User: The target is a helix-turn-helix domain-containing protein from Eubacteriales.

Target sequence: MSINERFFKTLEEKGIKASEIAKALNVNNSIISAWKTRGTNPPIEYTVQICKLLGISIEYYITGKDSNELSDEEQELLNFYRQLPEKEQLRELGRLEARAEMFKGKLSESKIG

Starting minibinder: SSERREEIRRKAKSFRRFATELLYYIQENGIGEDDKDEILQLIIFLLKISRFLEAILEEEEEEEQ

Co-folded model of the target and the binder:
């Protein structure tokens, strides 16, 4: 289920009208309709506001699962990770953190530029 | 070990915090169109890794029970 599908499903389940979202985000109703018609995700800059309006966690909105749920693929990856020697486990975690920090730094530079 | 679990816990919190702070930054400042898809994938990545790390900790704690 995409972010788009989850957004509109949650509106329906909770009885929240698209006009309420449009008003809260200060956008025209046609903008919300275009997201549905085109199957595009709501722009990322609205993510925090949308989650507050829908009463759902950011993690659920973005990934479709809360922090304590794993997909079958994620469970298989966890099982594979646990088979690695501890030194390799630490190396993989360090690589992931380093990539994230590099991108965070790059974004900060972009703001300046 | 206890020290290893604490380090993993700190990394999980750090990744989740960075993802949420990035979303607040984007709300306040916007981002360029060229970056939107890449940023979304990074946020997905960070949240999934945080979840993965917490699953590791939960299993280790259960095994010690």

Reply: All structures and outcomes here are computed predictions, not measurements.

User: What does R16T+L23E do in the binder's first helix?

Reply: Predicted affinity falls, so the starting design remains the template. T16 loses the salt bridge to target E59. L23 lay against target I44, T47 and I58, whereas E23 keeps only I44, and the binder shifts. A charge probably suits this largely nonpolar patch poorly, though either mutation could be responsible.

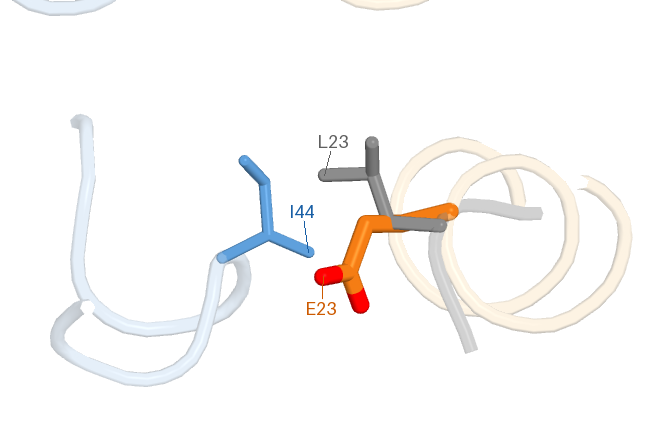
L23E beside target I44, with the old binder overlaid on the new pose, the old side chain gray, the new orange and target residues blue. In every panel, a dashed line is a polar contact in that particular model; a bond that most other predictions lack is treated as absent in the text.

User: What about D34L+K36D?

Reply: This mutant ranks far higher and becomes the template. Loop residue D34 had no steady partner, but L34 reaches target L107, S110 and K111. In the second helix, D36 trades a salt bridge with target E45 for packing and a backbone hydrogen bond at I44. The added nonpolar contact plausibly helps, but neither mutation is tested alone.

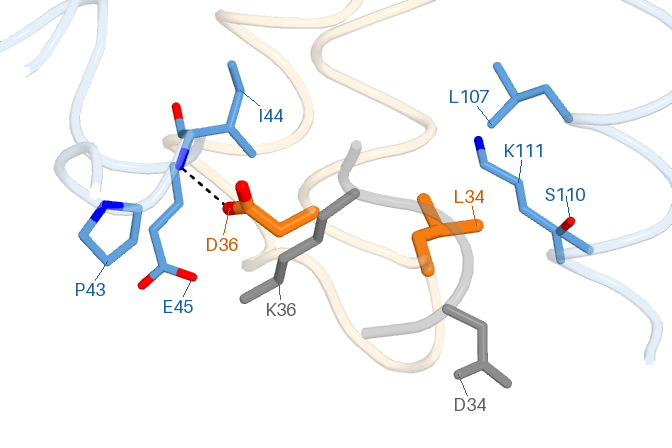
K36D and D34L with target I44, E45, L107, S110 and K111.

User: And L23W+E33H?

Reply: It is predicted to bind far worse and is dropped. W23 keeps target I44 and reaches I3 but loses T47 and I58 as the binder moves, suggesting that tryptophan is too bulky here. Loop position 33 has little contact either way.

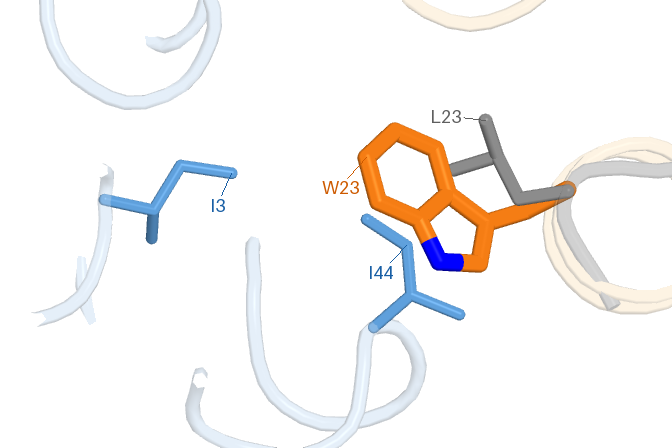
L23W near target I3 and I44, with the old binder overlaid.

User: How does F18Y+D36I fare?

Reply: Predicted affinity falls sharply, so the template stands. In the first helix, Y18 meets target K104 as F18 did. I36 loses both the packing and the backbone hydrogen bond at target I44. That may be costly, though the added hydroxyl at 18 could also matter.

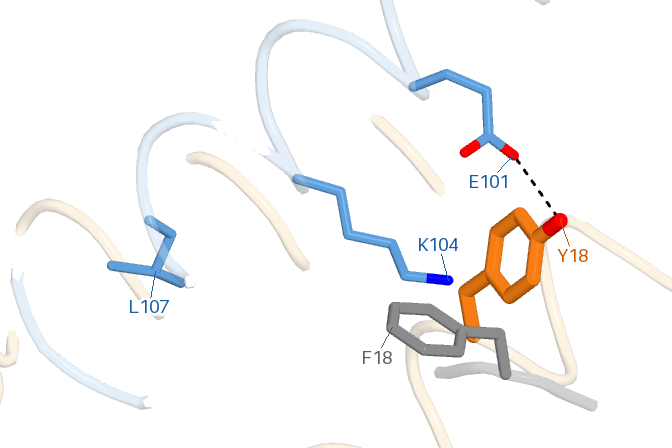
F18Y among target E101, K104 and L107.

User: What happens with Y24F+E54Q?

Reply: The ranking hardly moves, and neither is kept. Either ring at first-helix position 24 rests on target V48, so the hydroxyl seems dispensable. Second-helix position 54 only grazes target N68 in both forms.

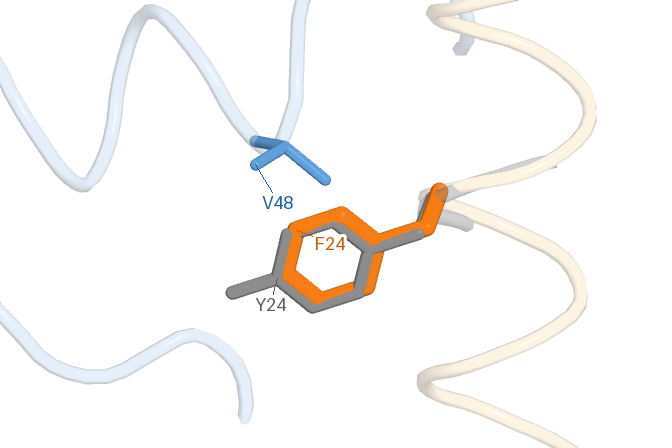
Y24F beside target V48.

User: And Q27K+R51I?

Reply: Predicted affinity is about level, leaving the template unchanged. In the first helix, K27 keeps target V48 and adds Q49. In the second, I51 gives up arginine's hydrogen bonds and its salt bridges to target E59 and E74, instead lying against E59, T63 and K65. Packing may offset the lost polar contacts.

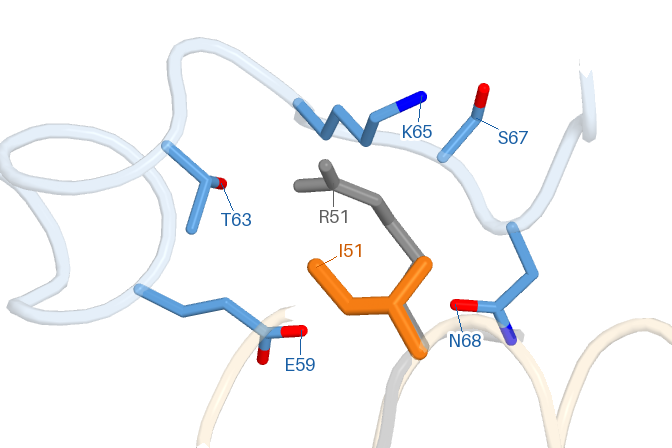
R51I near target E59, T63 and K65, with the old binder overlaid.

User: What does L47F do?

Reply: It is expected to enhance affinity and joins the template. This second-helix residue keeps target E59, I62 and T63 and now reaches I58 too. The larger ring probably fills the space more completely.

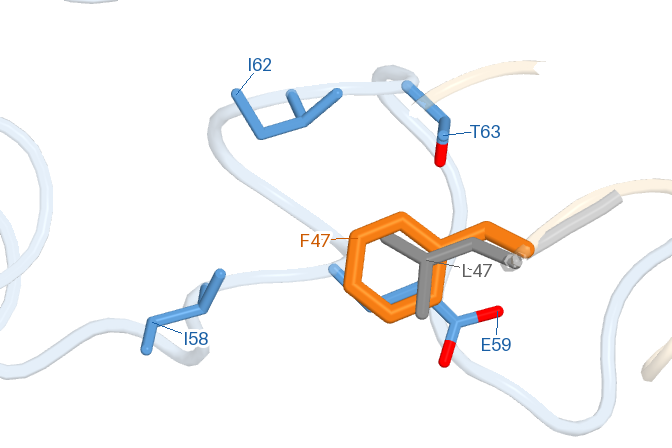
L47F against target I58, E59, I62 and T63.

User: How about D36K+I39T?

Reply: It ranks about the same and is set aside. K36 loses the hydrogen bond to the target's I44 backbone, and nearby T39 only brushes target I44 and L107, where isoleucine packed. New contacts, including binder E38's salt bridge to target K106, may compensate. D36 therefore looks replaceable in this setting.

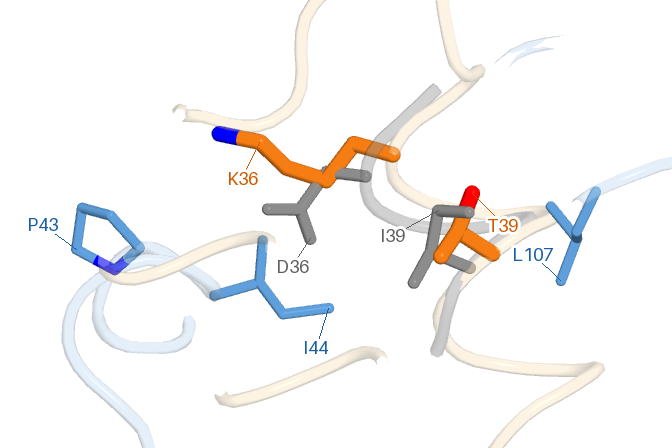
I39T and D36K with target P43, I44 and L107.

User: And D36I+I39K?

Reply: This mutant ranks far lower and is discarded. I36 lacks the backbone hydrogen bond, while K39 keeps target L107 but leaves I44. Since D36K+I39T tolerates similar losses, the likelier problem is the incoming side chains: a branched hydrophobe at 36, or a charge beside nonpolar residues at 39.

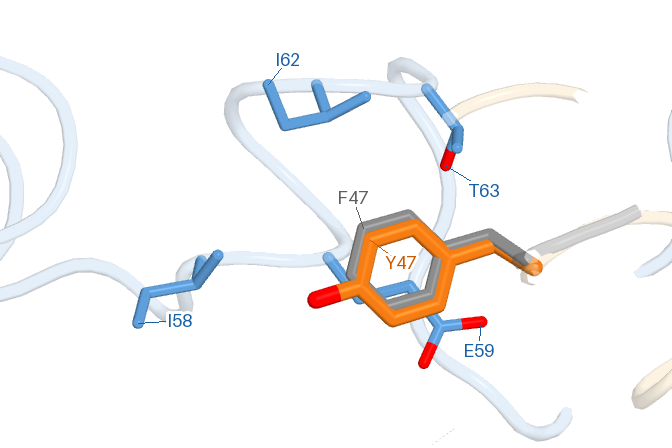
F47Y is shown separately from this pair, against target I58, E59, I62 and T63.

User: What about L34Y+F47Y, which in the order of mutations comes just before D36I+I39K?

Reply: Predicted affinity is essentially unchanged against the same template, so L34 and F47 stay. Y34 keeps target L107 and adds S110. Y47 holds target E59, I62 and T63 but loses I58. Both sites appear to accommodate tyrosine, although opposing effects could cancel.

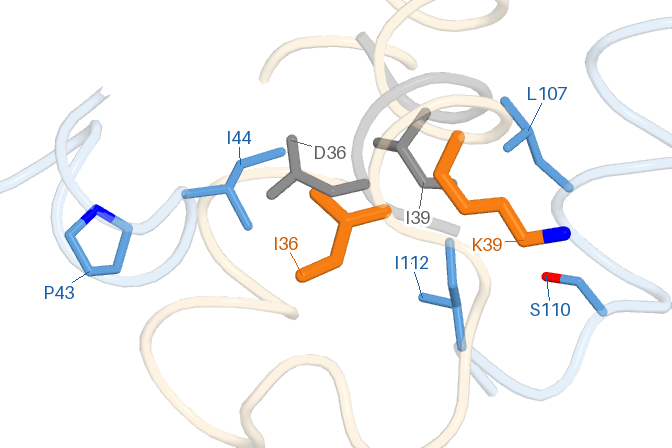
I39K and D36I with target P43, I44, L107, S110 and I112.

User: What comes of L42M+E59L in the second helix?

Reply: Predicted affinity rises, and both enter the template. M42 keeps target F103 and L107 and extends to K106. Binder L59 gives up a salt bridge with target R82 but still lies against it and adds L78. Broader nonpolar contact may explain the gain, with the credit unresolved between them.

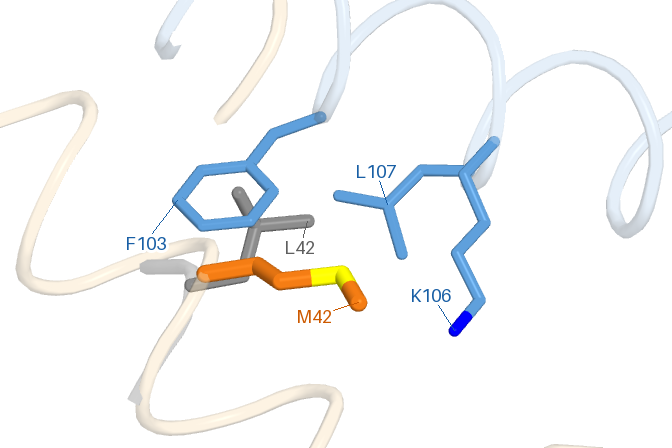
L42M beside target F103, K106 and L107.

User: And R4H+F52W?

Reply: It ranks alongside the template, which is retained. In the first helix, H4 hydrogen-bonds to target Q89 instead of Y81. In the second, W52 keeps target L77, L78 and Y81, loses L96, and gains L70 and a hydrogen bond to the E74 backbone. The binder shifts, apparently exchanging contacts without net benefit.

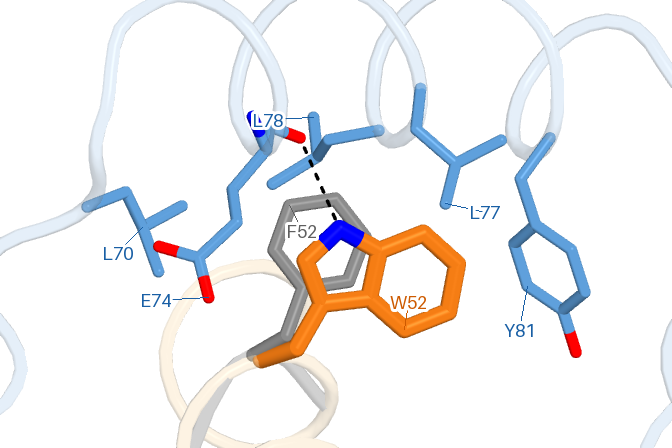
F52W among target L70, E74, L77, L78 and Y81, with the old binder overlaid.

User: What does I31T do?

Reply: It is predicted to bind about equally well and is not adopted. Both loop side chains merely skim target I44, so there is probably little to lose.

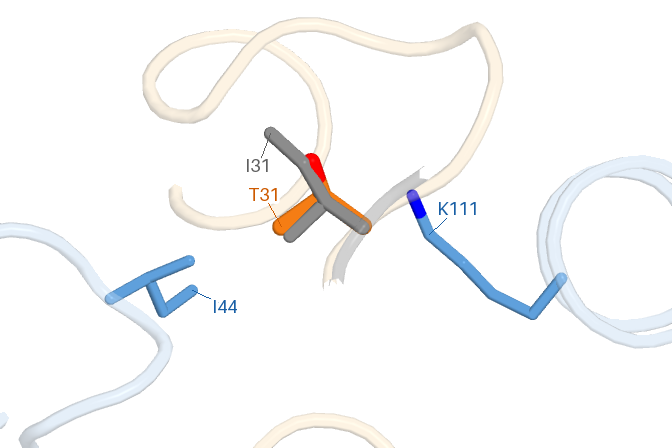
I31T with target I44 and K111.

User: How does Y25K+L46A fare?

Reply: The pair is expected to reduce affinity and is rejected. First-helix Y25 lay against target K111 and hydrogen-bonded to its backbone, whereas K25 only grazes I112 and G113. Second-helix A46 no longer reaches target A100. Either loss could account for the decline.

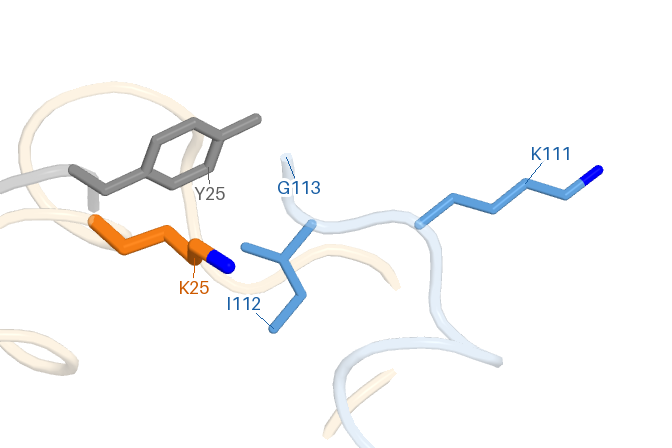
Y25K near target K111, I112 and G113.

User: And E21S?

Reply: Predicted affinity holds steady, and E21 stays. Neither side chain at this first-helix position makes a lasting target contact.

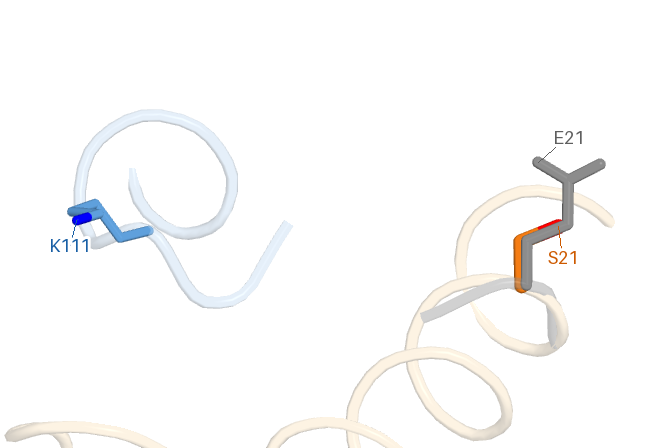
E21S with target K111.

User: What about Q27A+I56A?

Reply: The ranking is similar, so the template carries on. A27 keeps target V48 but loses Q49, and second-helix A56 keeps target Y81 but loses L93. The longer side chains seem to contribute little.

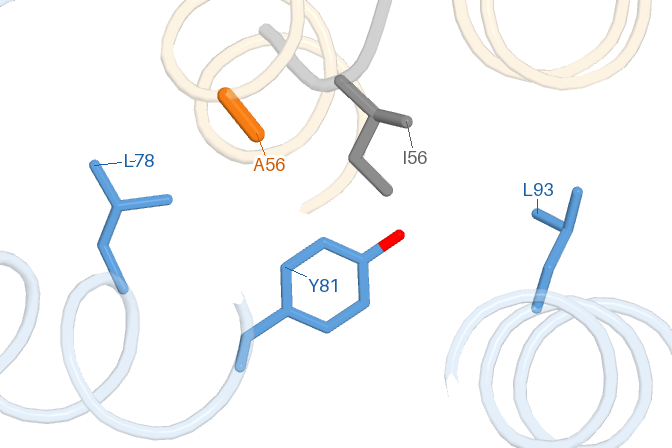
I56A near target L78, Y81 and L93.

User: What happens with F47L?

Reply: The mutant is predicted to bind worse, so F47 remains. Leucine still touches target E59, I62 and T63 but falls short of I58. This mirrors L47F and supports a preference for the larger ring.

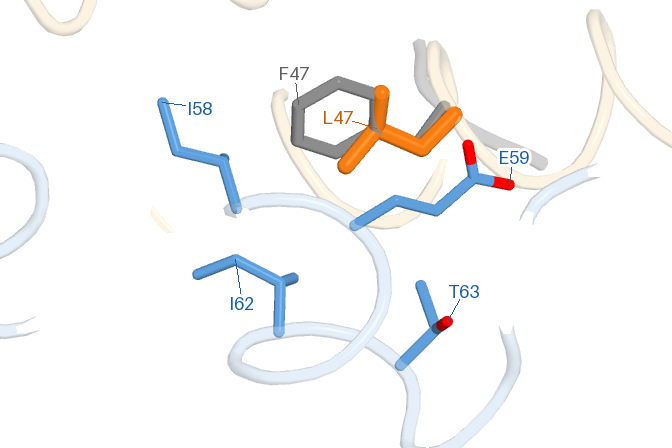
F47L against target I58, E59, I62 and T63.

User: And Y24K+I56K?

Reply: Predicted affinity barely changes, and neither is carried forward. Y24 covered target V48 and I58, while K24 scarcely reaches V48. K56 keeps target Y81 and swaps L93 for L78 and R82, perhaps using its hydrocarbon stem in place of isoleucine.

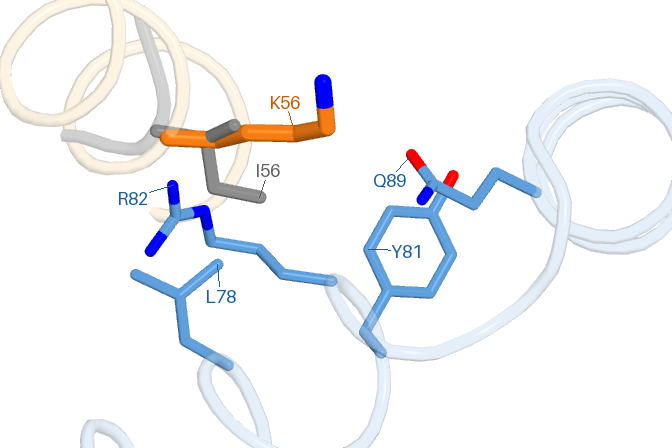
I56K among target L78, Y81, R82 and Q89, with the old binder overlaid.

User: Which design is best overall?

Reply: The template carrying D34L+K36D+L42M+L47F+E59L, which ranks far above the start.

Its sequence: SSERREEIRRKAKSFRRFATELLYYIQENGIGELDDDEILQMIIFLFKISRFLEAILELEEEEEQ

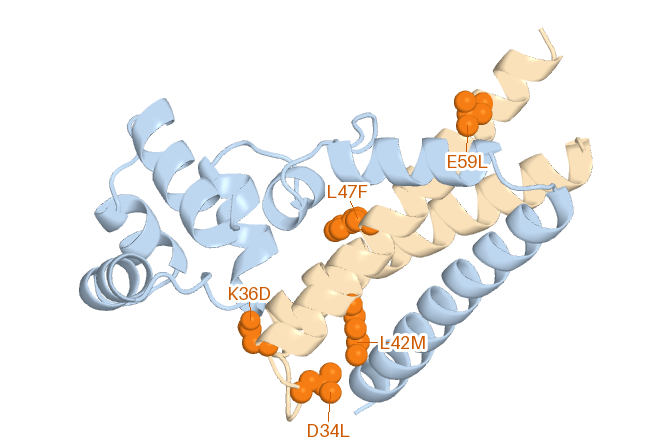
The final complex, with the target pale blue, the binder pale orange and side chains that differ from the start as orange spheres.

User: What does this target want from a binder?

Reply: The predictions favor broad nonpolar contact from both helices and the loop. The clearest preference is an aromatic ring at binder 47, against target I58, E59, I62 and T63. Two pairs are also favored: L34 with D36, near target S110 and I44 respectively, and M42 with L59, on the target's F103/L107 and L78/R82 patches.

Paired mutations suggest, less certainly, keeping a medium hydrophobe at binder 23 for target I44 and T47, R16 for target E59, Y25 for target K111, and L46 for target A100. Binder positions 21, 24, 27, 31, 54 and 56 tolerate the changes tried, and even R51's salt bridges appear replaceable.

The predictions argue against leucine at binder 47. Glutamate or tryptophan at 23, isoleucine at 36, lysine at 25 or 39 and alanine at 46 also look best avoided, though each ranks lower only in company with another mutation.